Engineer: The target is ornithine carbamoyltransferase from an unclassified Helicobacter, possibly just one domain of it.

Target sequence: MKISVMCESLLLQDALTYYLKDMLVEFEDCEFVISDRPLQISKPICTIGSSSHSDIKKPFTQISLFENLQNFYHHKLKSTKISANIIPENFLNIKNPELKMQIDSILAEFSSKIYQTLKNNG

Starting minibinder: GLSDLLDEFRRVMFGLIEDPSVRFTEETEEKILSVVAKILAEYGRLELLPIFREAMRQVRKLAEKHPEDEKQLKEAAYDIMVTGLMMVADAN

Predicted structure:
Amino acid sequence: MKISVMCESLLLQDALTYYLKDMLVEFEDCEFVISDRPLQISKPICTIGSSSHSDIKKPFTQISLFENLQNFYHHKLKSTKISANIIPENFLNIKNPELKMQIDSILAEFSSKIYQTLKNNG
Amino acid sequence: GLSDLLDEFRRVMFGLIEDPSVRFTEETEEKILSVVAKILAEYGRLELLPIFREAMRQVRKLAEKHPEDEKQLKEAAYDIMVTGLMMVADAN
């Protein structure tokens, strides 16, 4: 999978650059672009955002990022090339299921508290 | 401005994640939260800092319990902080 990241959000650009570093290539060599904004380009666009229509939904974990990328690559790009090369070993880095559940719980509680505070003050 | 603070956040987090000699301690937690506080202040949402602090503390405590998974827990801390900062940015 050959990817180029073109996000306006610096936080998102940095995170995706880190998570996907082994798959990043120059724009001319990429199979698709990941972006948080509309682009007028000749390559397919994998959208990232908060909408249910986004190909990658925020908030995401490393695992949900790769699951959504795999779905985009196989279903929207119609690629029969390699699912096995999509998930690097470091993205399955939490092998302890109890630890993974604890982290998922921390993230869920954190996200809920942030959302509620933003909603109440917004 | 905000771009400089986001660069500082990146440097602090990747300094933690990519250097195994840097332990995930209360000192590193405070260093991270110091930068997060500046970013939240730029968004006018400094009242969210205690929520970020509690999540960071929980992950750090897991890293203390599971030293064999410290790198993964450093990465989890990054995921959580980015998630929260993205939610704040999207609301503004």
């Amino acid at each position: 999978m050959k990817i180029s990241v073109m996000c306006e959000s610096l936080l998102l650009q940095d995170a995706l650059t880190y998570y996907l570093k082994d798959m990043l290539v120059e724009f001319e060599d990429c199979e698709f672009v990941i972006s948080d904004r509309p682009l007028q380009i000749s390559k397919p666009i994998c959208t990232i955002g908060s909408s249910s229509h986004s190909d990658i939904k925020k908030p995401f974990t490393q695992i949900s990022l790769f699951e959504n990328l795999q779905n985009f690559y196989h279903h929207k790009l119609k690629s029969t090339k390699i699912s096995a090369n999509i998930i690097p070993e470091n993205f399955l880095n939490i092998k302890n299921p109890e630890l993974k559940m604890q982290i998922d719980s921390i993230l869920a509680e954190f996200s809920s508290k942030i959302y509620q505070t933003l909603k109440n003050n917004g | 401005g905000l771009s400089d603070l986001l660069d500082e956040f990146r440097r602090v987090m990747f300094g933690l994640i990519e250097d195994p000699s840097v332990r995930f301690t209360e000192e590193t937690e405070e260093k991270i939260l110091s930068v997060v506080a500046k970013i939240l202040a730029e968004y006018g949402r400094l009242e969210l800092l205690p929520i970020f602090r509690e999540a960071m503390r929980q992950v750090r405590k897991l890293a203390e319990k599971h030293p064999e998974d410290e790198k993964q827990l450093k990465e989890a801390a990054y995921d959580i902080m980015v998630t929260g900062l993205m939610m704040v940015a999207d609301a503004n």

Analyst: All the structures and outcomes here are computed predictions, not measurements.

Engineer: What does Arg10→Leu + Ala76→Met do to the binder?

Analyst: Computed binding goes down. Leu10, in helix 1, still touches the target's Asp14 but cannot keep arginine's salt bridge. Met76, in helix 4, stays against target Ile103 and also reaches Thr61. Losing the charge pair is a plausible cause, though the larger methionine could contribute.

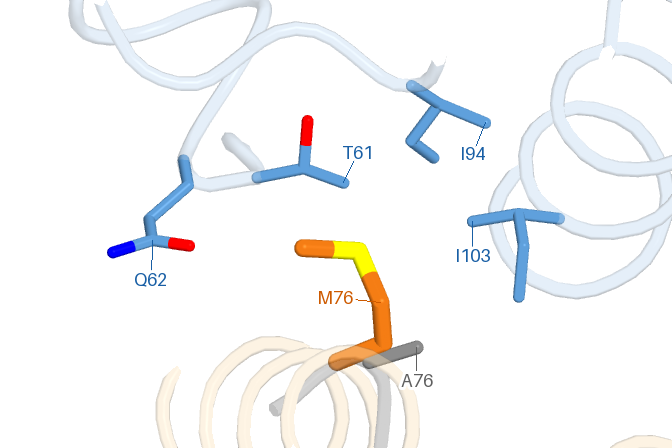
Ala76→Met near target Thr61 and Ile103, with the old side chain gray, the new one orange and target residues blue. These views use one predicted model apiece and draw its polar contacts as dashes; the text goes by what most predictions agree on, which may be fewer bonds.

Engineer: Back on the starting design, what about Ser3→Asn + Asp79→Ser?

Analyst: Computed binding goes up, making this the best design so far. Position 3 only grazes target Leu10 either way. In helix 4, Asp79 hydrogen-bonds to target Tyr19 and rests against Gln62, while Ser79 just brushes them. Binder Val82 gains contact with target Leu11, and Met86 with Pro59. A smaller, uncharged residue may let the helix settle better, but neither mutation is tested alone.

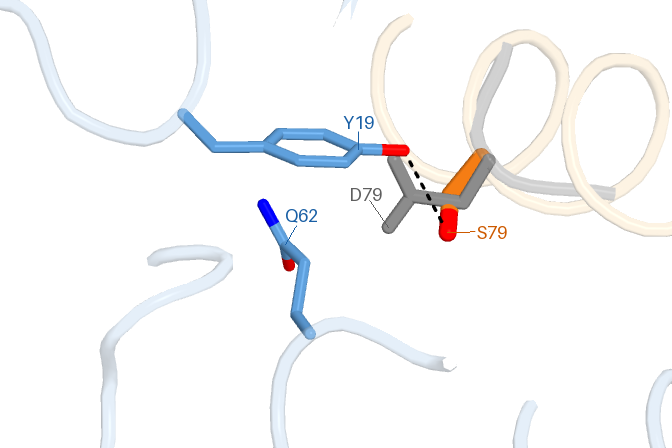
Asp79→Ser beside target Tyr19 and Gln62.

Engineer: And if we add Asp90→Ser?

Analyst: Computed binding drops, so Asp90 stays. Near the end of helix 4, it forms a salt bridge with target Lys58 and a hydrogen bond with Ser50. Serine loses both, and the newly gained Val82 and Met86 contacts go too. The carboxylate probably anchors this end of the helix.

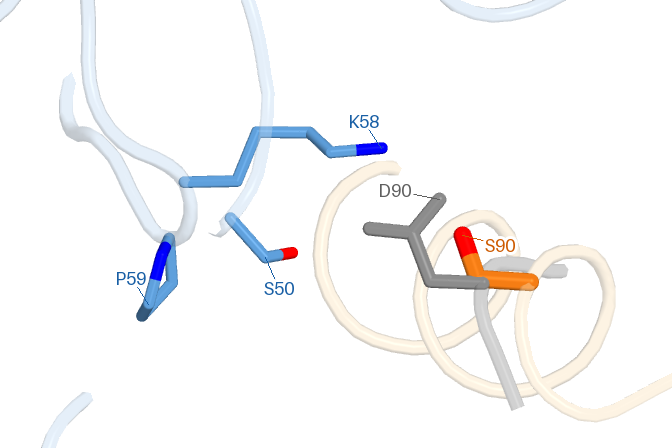
Asp90→Ser near target Ser50 and Lys58.

Engineer: How does Asp7→Ala + Met87→Ile fare?

Analyst: It raises computed binding and becomes the best design so far. Position 7 remains at the fringe of target Leu10. Ile87 meets the same target residues as methionine: Pro59, Ser111, Ile114 and Tyr115. Elsewhere, binder Ser79 gains a hydrogen bond to target Gln62, and Met81 reaches Phe110. The stiffer isoleucine may suit this largely nonpolar pocket, or alanine may steady helix 1.

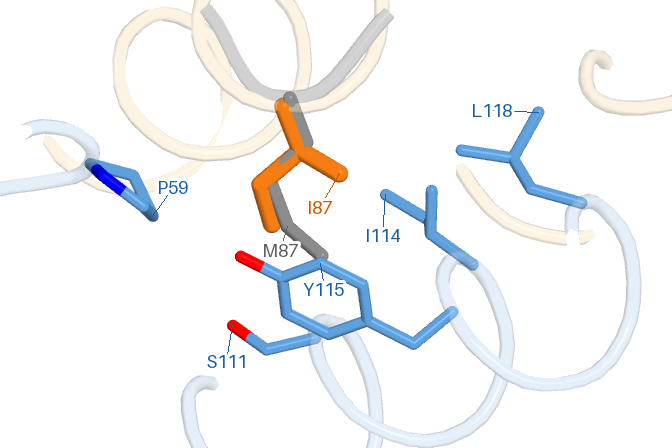
Met87→Ile among target Pro59, Ser111, Ile114 and Tyr115.

Engineer: What happens with Ile17→Leu + Leu48→Gln?

Analyst: Computed binding holds about level, and neither is kept. Leu17 lies against target Tyr18 as isoleucine does. In helix 3, Gln48 retains target Thr117 but lets go of Ile114, and the bond from binder Ser79 to Gln62 disappears. Position 48 seems to tolerate a polar residue, at least in this pairing.

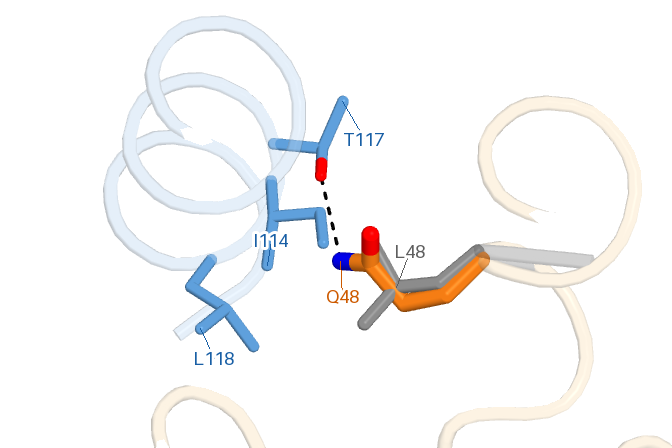
Leu48→Gln near target Ile114 and Thr117.

Engineer: And Arg45→Phe + Met86→Phe?

Analyst: Computed binding goes down sharply, and both are discarded. Phe45 keeps arginine's contact with target Leu118. Met86 nestles against target Leu12, Pro59 and Phe60, whereas Phe86 trades Pro59 for Leu11 and Lys58. Binder Leu48 also loses Ile114, and Ser79 its bond to Gln62. A rigid ring may fit poorly where methionine can bend, though Phe45 could share the blame.

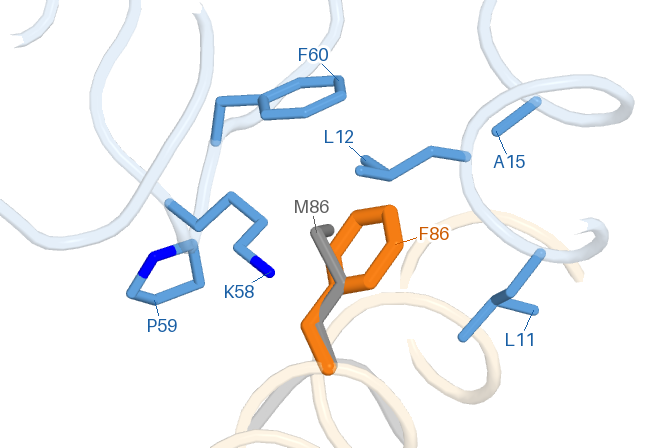
Met86→Phe among target Leu11, Leu12, Lys58, Pro59 and Phe60.

Engineer: What about Arg45→Gln alone?

Analyst: There is no real change in computed binding, so Arg45 remains. Either side chain leans on target Leu118 from helix 3, suggesting that the positive charge is dispensable. That does not establish whether a ring is tolerated here.

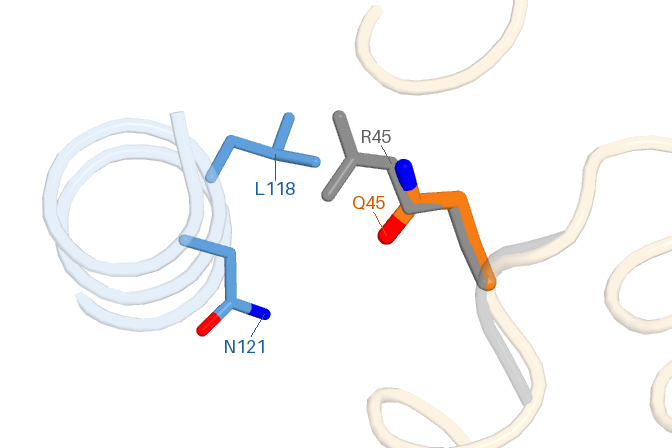
Arg45→Gln near target Leu118 and Asn121.

Engineer: What does Leu6→Lys do?

Analyst: It sends computed binding steeply down and is dropped. Leu6, in helix 1, covers target Leu10 and Leu11, while lysine only skims Leu11. Binder Met86 also loses Pro59, and Ser79 its Gln62 bond. These target leucines probably need a nonpolar partner that shields them from water.

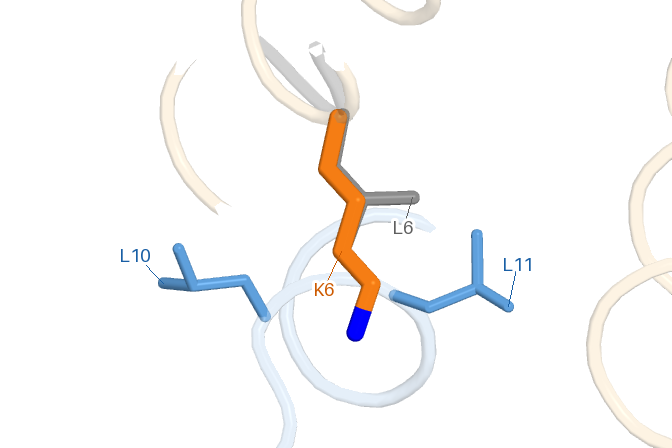
Leu6→Lys beside target Leu10 and Leu11.

Engineer: And Thr83→Val?

Analyst: Computed binding rises, giving a new best design so far. Thr83, in helix 4, touches target Leu107, and valine keeps that and adds Pro59. It replaces a hydroxyl with a methyl at nearly the same size, which likely suits these nonpolar neighbors. The gain comes despite binder Ser79 losing its Gln62 bond, so that bond looks expendable.

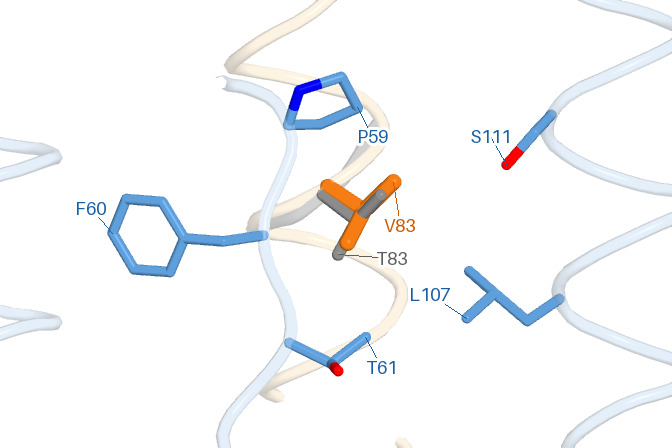
Thr83→Val near target Pro59 and Leu107.

Engineer: How does Met86→Leu compare?

Analyst: Computed binding falls, and methionine stays. Leu86 keeps target Leu12, Pro59 and Phe60 but exchanges Lys58 for Leu11, while binder Val82 loses its own hold on Leu11. Being hydrophobic is apparently not enough here. As the phenylalanine design hints, a flexible, unbranched chain may fit best.

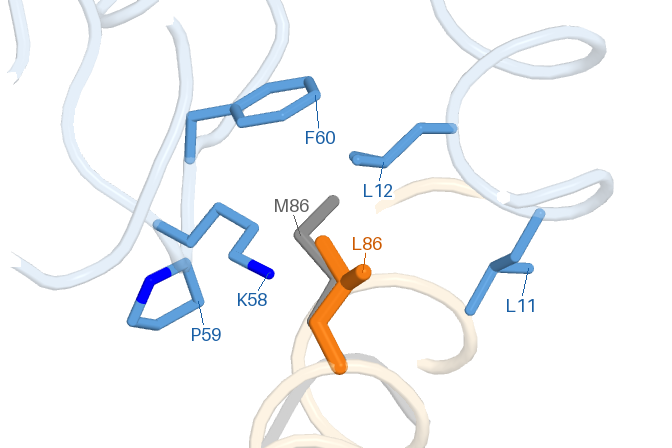
Met86→Leu among target Leu11, Leu12, Lys58, Pro59 and Phe60.

Engineer: What comes of Glu18→Asp?

Analyst: Computed binding stays about the same, and it is not adopted. Binder Glu18 hardly reaches target Tyr18, and the shorter aspartate has no lasting contact, so there seems little to lose.

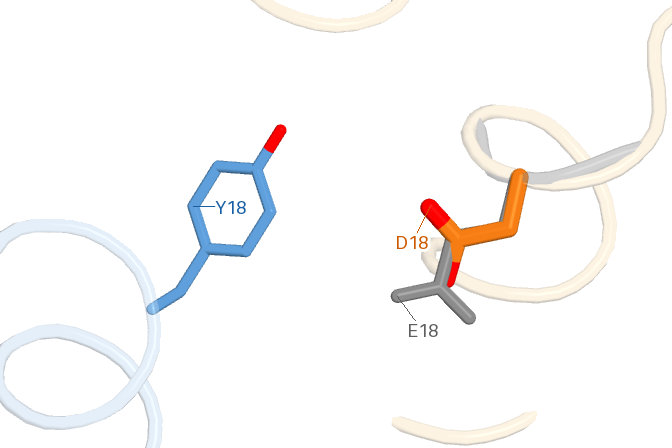
Glu18→Asp near target Tyr18.

Engineer: And Ala7→Met?

Analyst: It leaves computed binding essentially unchanged, so we keep Ala7. Methionine only grazes target Leu10, as alanine does. Extra hydrophobic length apparently earns nothing at this edge.

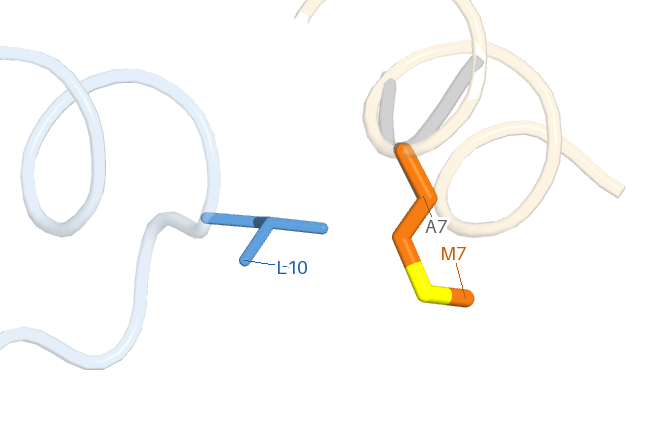
Ala7→Met near target Leu10.

Engineer: What about Glu75→Asn + Val83→Leu?

Analyst: Computed binding is about even, and neither carries forward. Glu75, in helix 4, hydrogen-bonds to target Tyr18. Asn75 instead bonds to target Gln62 and the Asn90 backbone, and touches Leu92. Leu83 keeps valine's partners, Pro59 and Leu107. Helix 1 gains contacts with target Leu11, Asp14 and Tyr18, while binder Gln72 loses Ile94. The gains and losses may cancel.

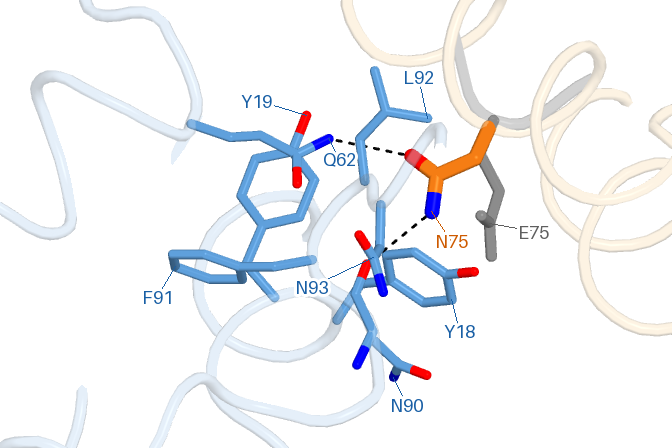
Glu75→Asn near target Tyr18, Gln62, Asn90 and Leu92.

Engineer: How does Ser79→Ile + Ile87→Met turn out?

Analyst: Computed binding goes down a long way, so both are set aside. Ser79 by now hydrogen-bonds to target Tyr19. Isoleucine cannot, and instead contacts the target's own Ile87 and Leu92. Binder Met87 loses Pro59, and Tyr78 loses its grip on target Ala15 and Tyr19, including a backbone hydrogen bond. Bulk at 79 may displace Tyr78, but the pair cannot be disentangled.

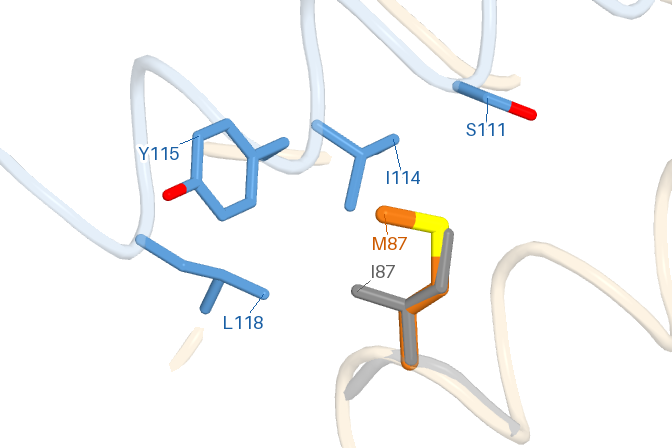
Ile87→Met near target Ser111, Ile114 and Tyr115, with the old binder laid onto the new pose.

Engineer: What does Gln72→Glu do?

Analyst: Computed binding shows no clear shift, and Gln72 is retained. Early in helix 4, glutamate keeps contact with target Asn93 but loses Ile94, while binder Ile17 picks up Tyr18. A negative charge seems tolerated without helping.

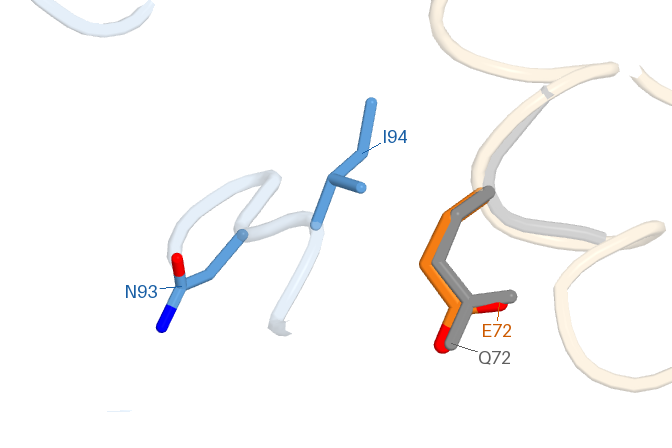
Gln72→Glu beside target Asn93 and Ile94.

Engineer: And Leu85→Phe?

Analyst: Computed binding is much as before, so Leu85 stays. Both side chains rest on target Leu11, and binder Asn3 now leans on Leu10. The ring finds no new partner, which may explain the tie.

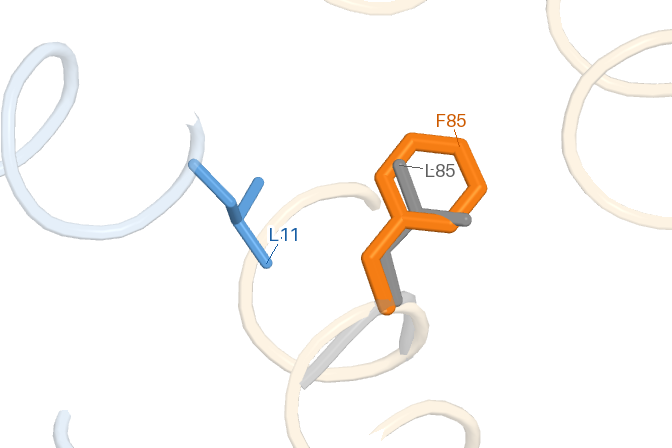
Leu85→Phe beside target Leu11.

Engineer: Which design is best overall?

Analyst: The one carrying Ser3→Asn + Asp7→Ala + Asp79→Ser + Thr83→Val + Met87→Ile. Its computed binding is far above the starting design's, and its interface is predicted with confidence.

Final sequence: GLNDLLAEFRRVMFGLIEDPSVRFTEETEEKILSVVAKILAEYGRLELLPIFREAMRQVRKLAEKHPEDEKQLKEAAYSIMVVGLMIVADAN

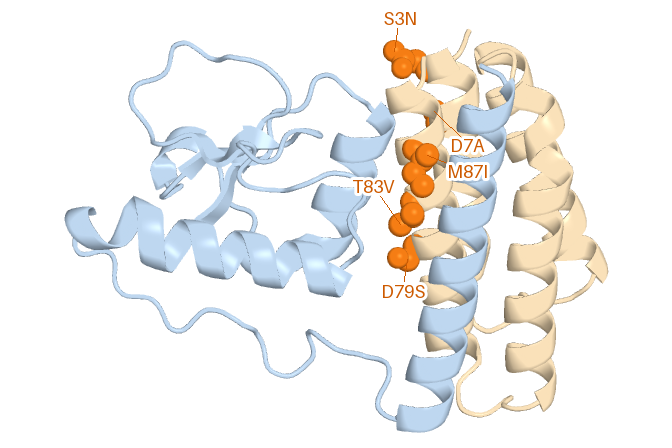
The final complex, with the target pale blue, the binder pale orange and side chains that differ from the start as orange spheres.

Engineer: So what does this target want from a binder?

Analyst: The predictions favor well-fitted nonpolar side chains with polar anchors. That means binder Leu6 over target Leu10 and Leu11, a nonpolar residue such as Val83 against Pro59 and Leu107, and flexible Met86 by Leu12 and Phe60. Binder Ile51, Phe52 and Ile80 cover target Phe110, though they are never varied. Asp90 should keep its negative charge beside target Lys58. Paired mutations give less certain support for Arg10 opposite target Asp14, small polar Ser79 by Tyr19, and Ile87 against Ile114 and Tyr115.

The predictions argue against lysine at binder position 6, serine at 90 and leucine at 86, and more tentatively against a ring at 86 or hydrophobic bulk at 79. Positions 7, 18, 45, 72 and 85 accept the single swaps tried with little change in computed binding.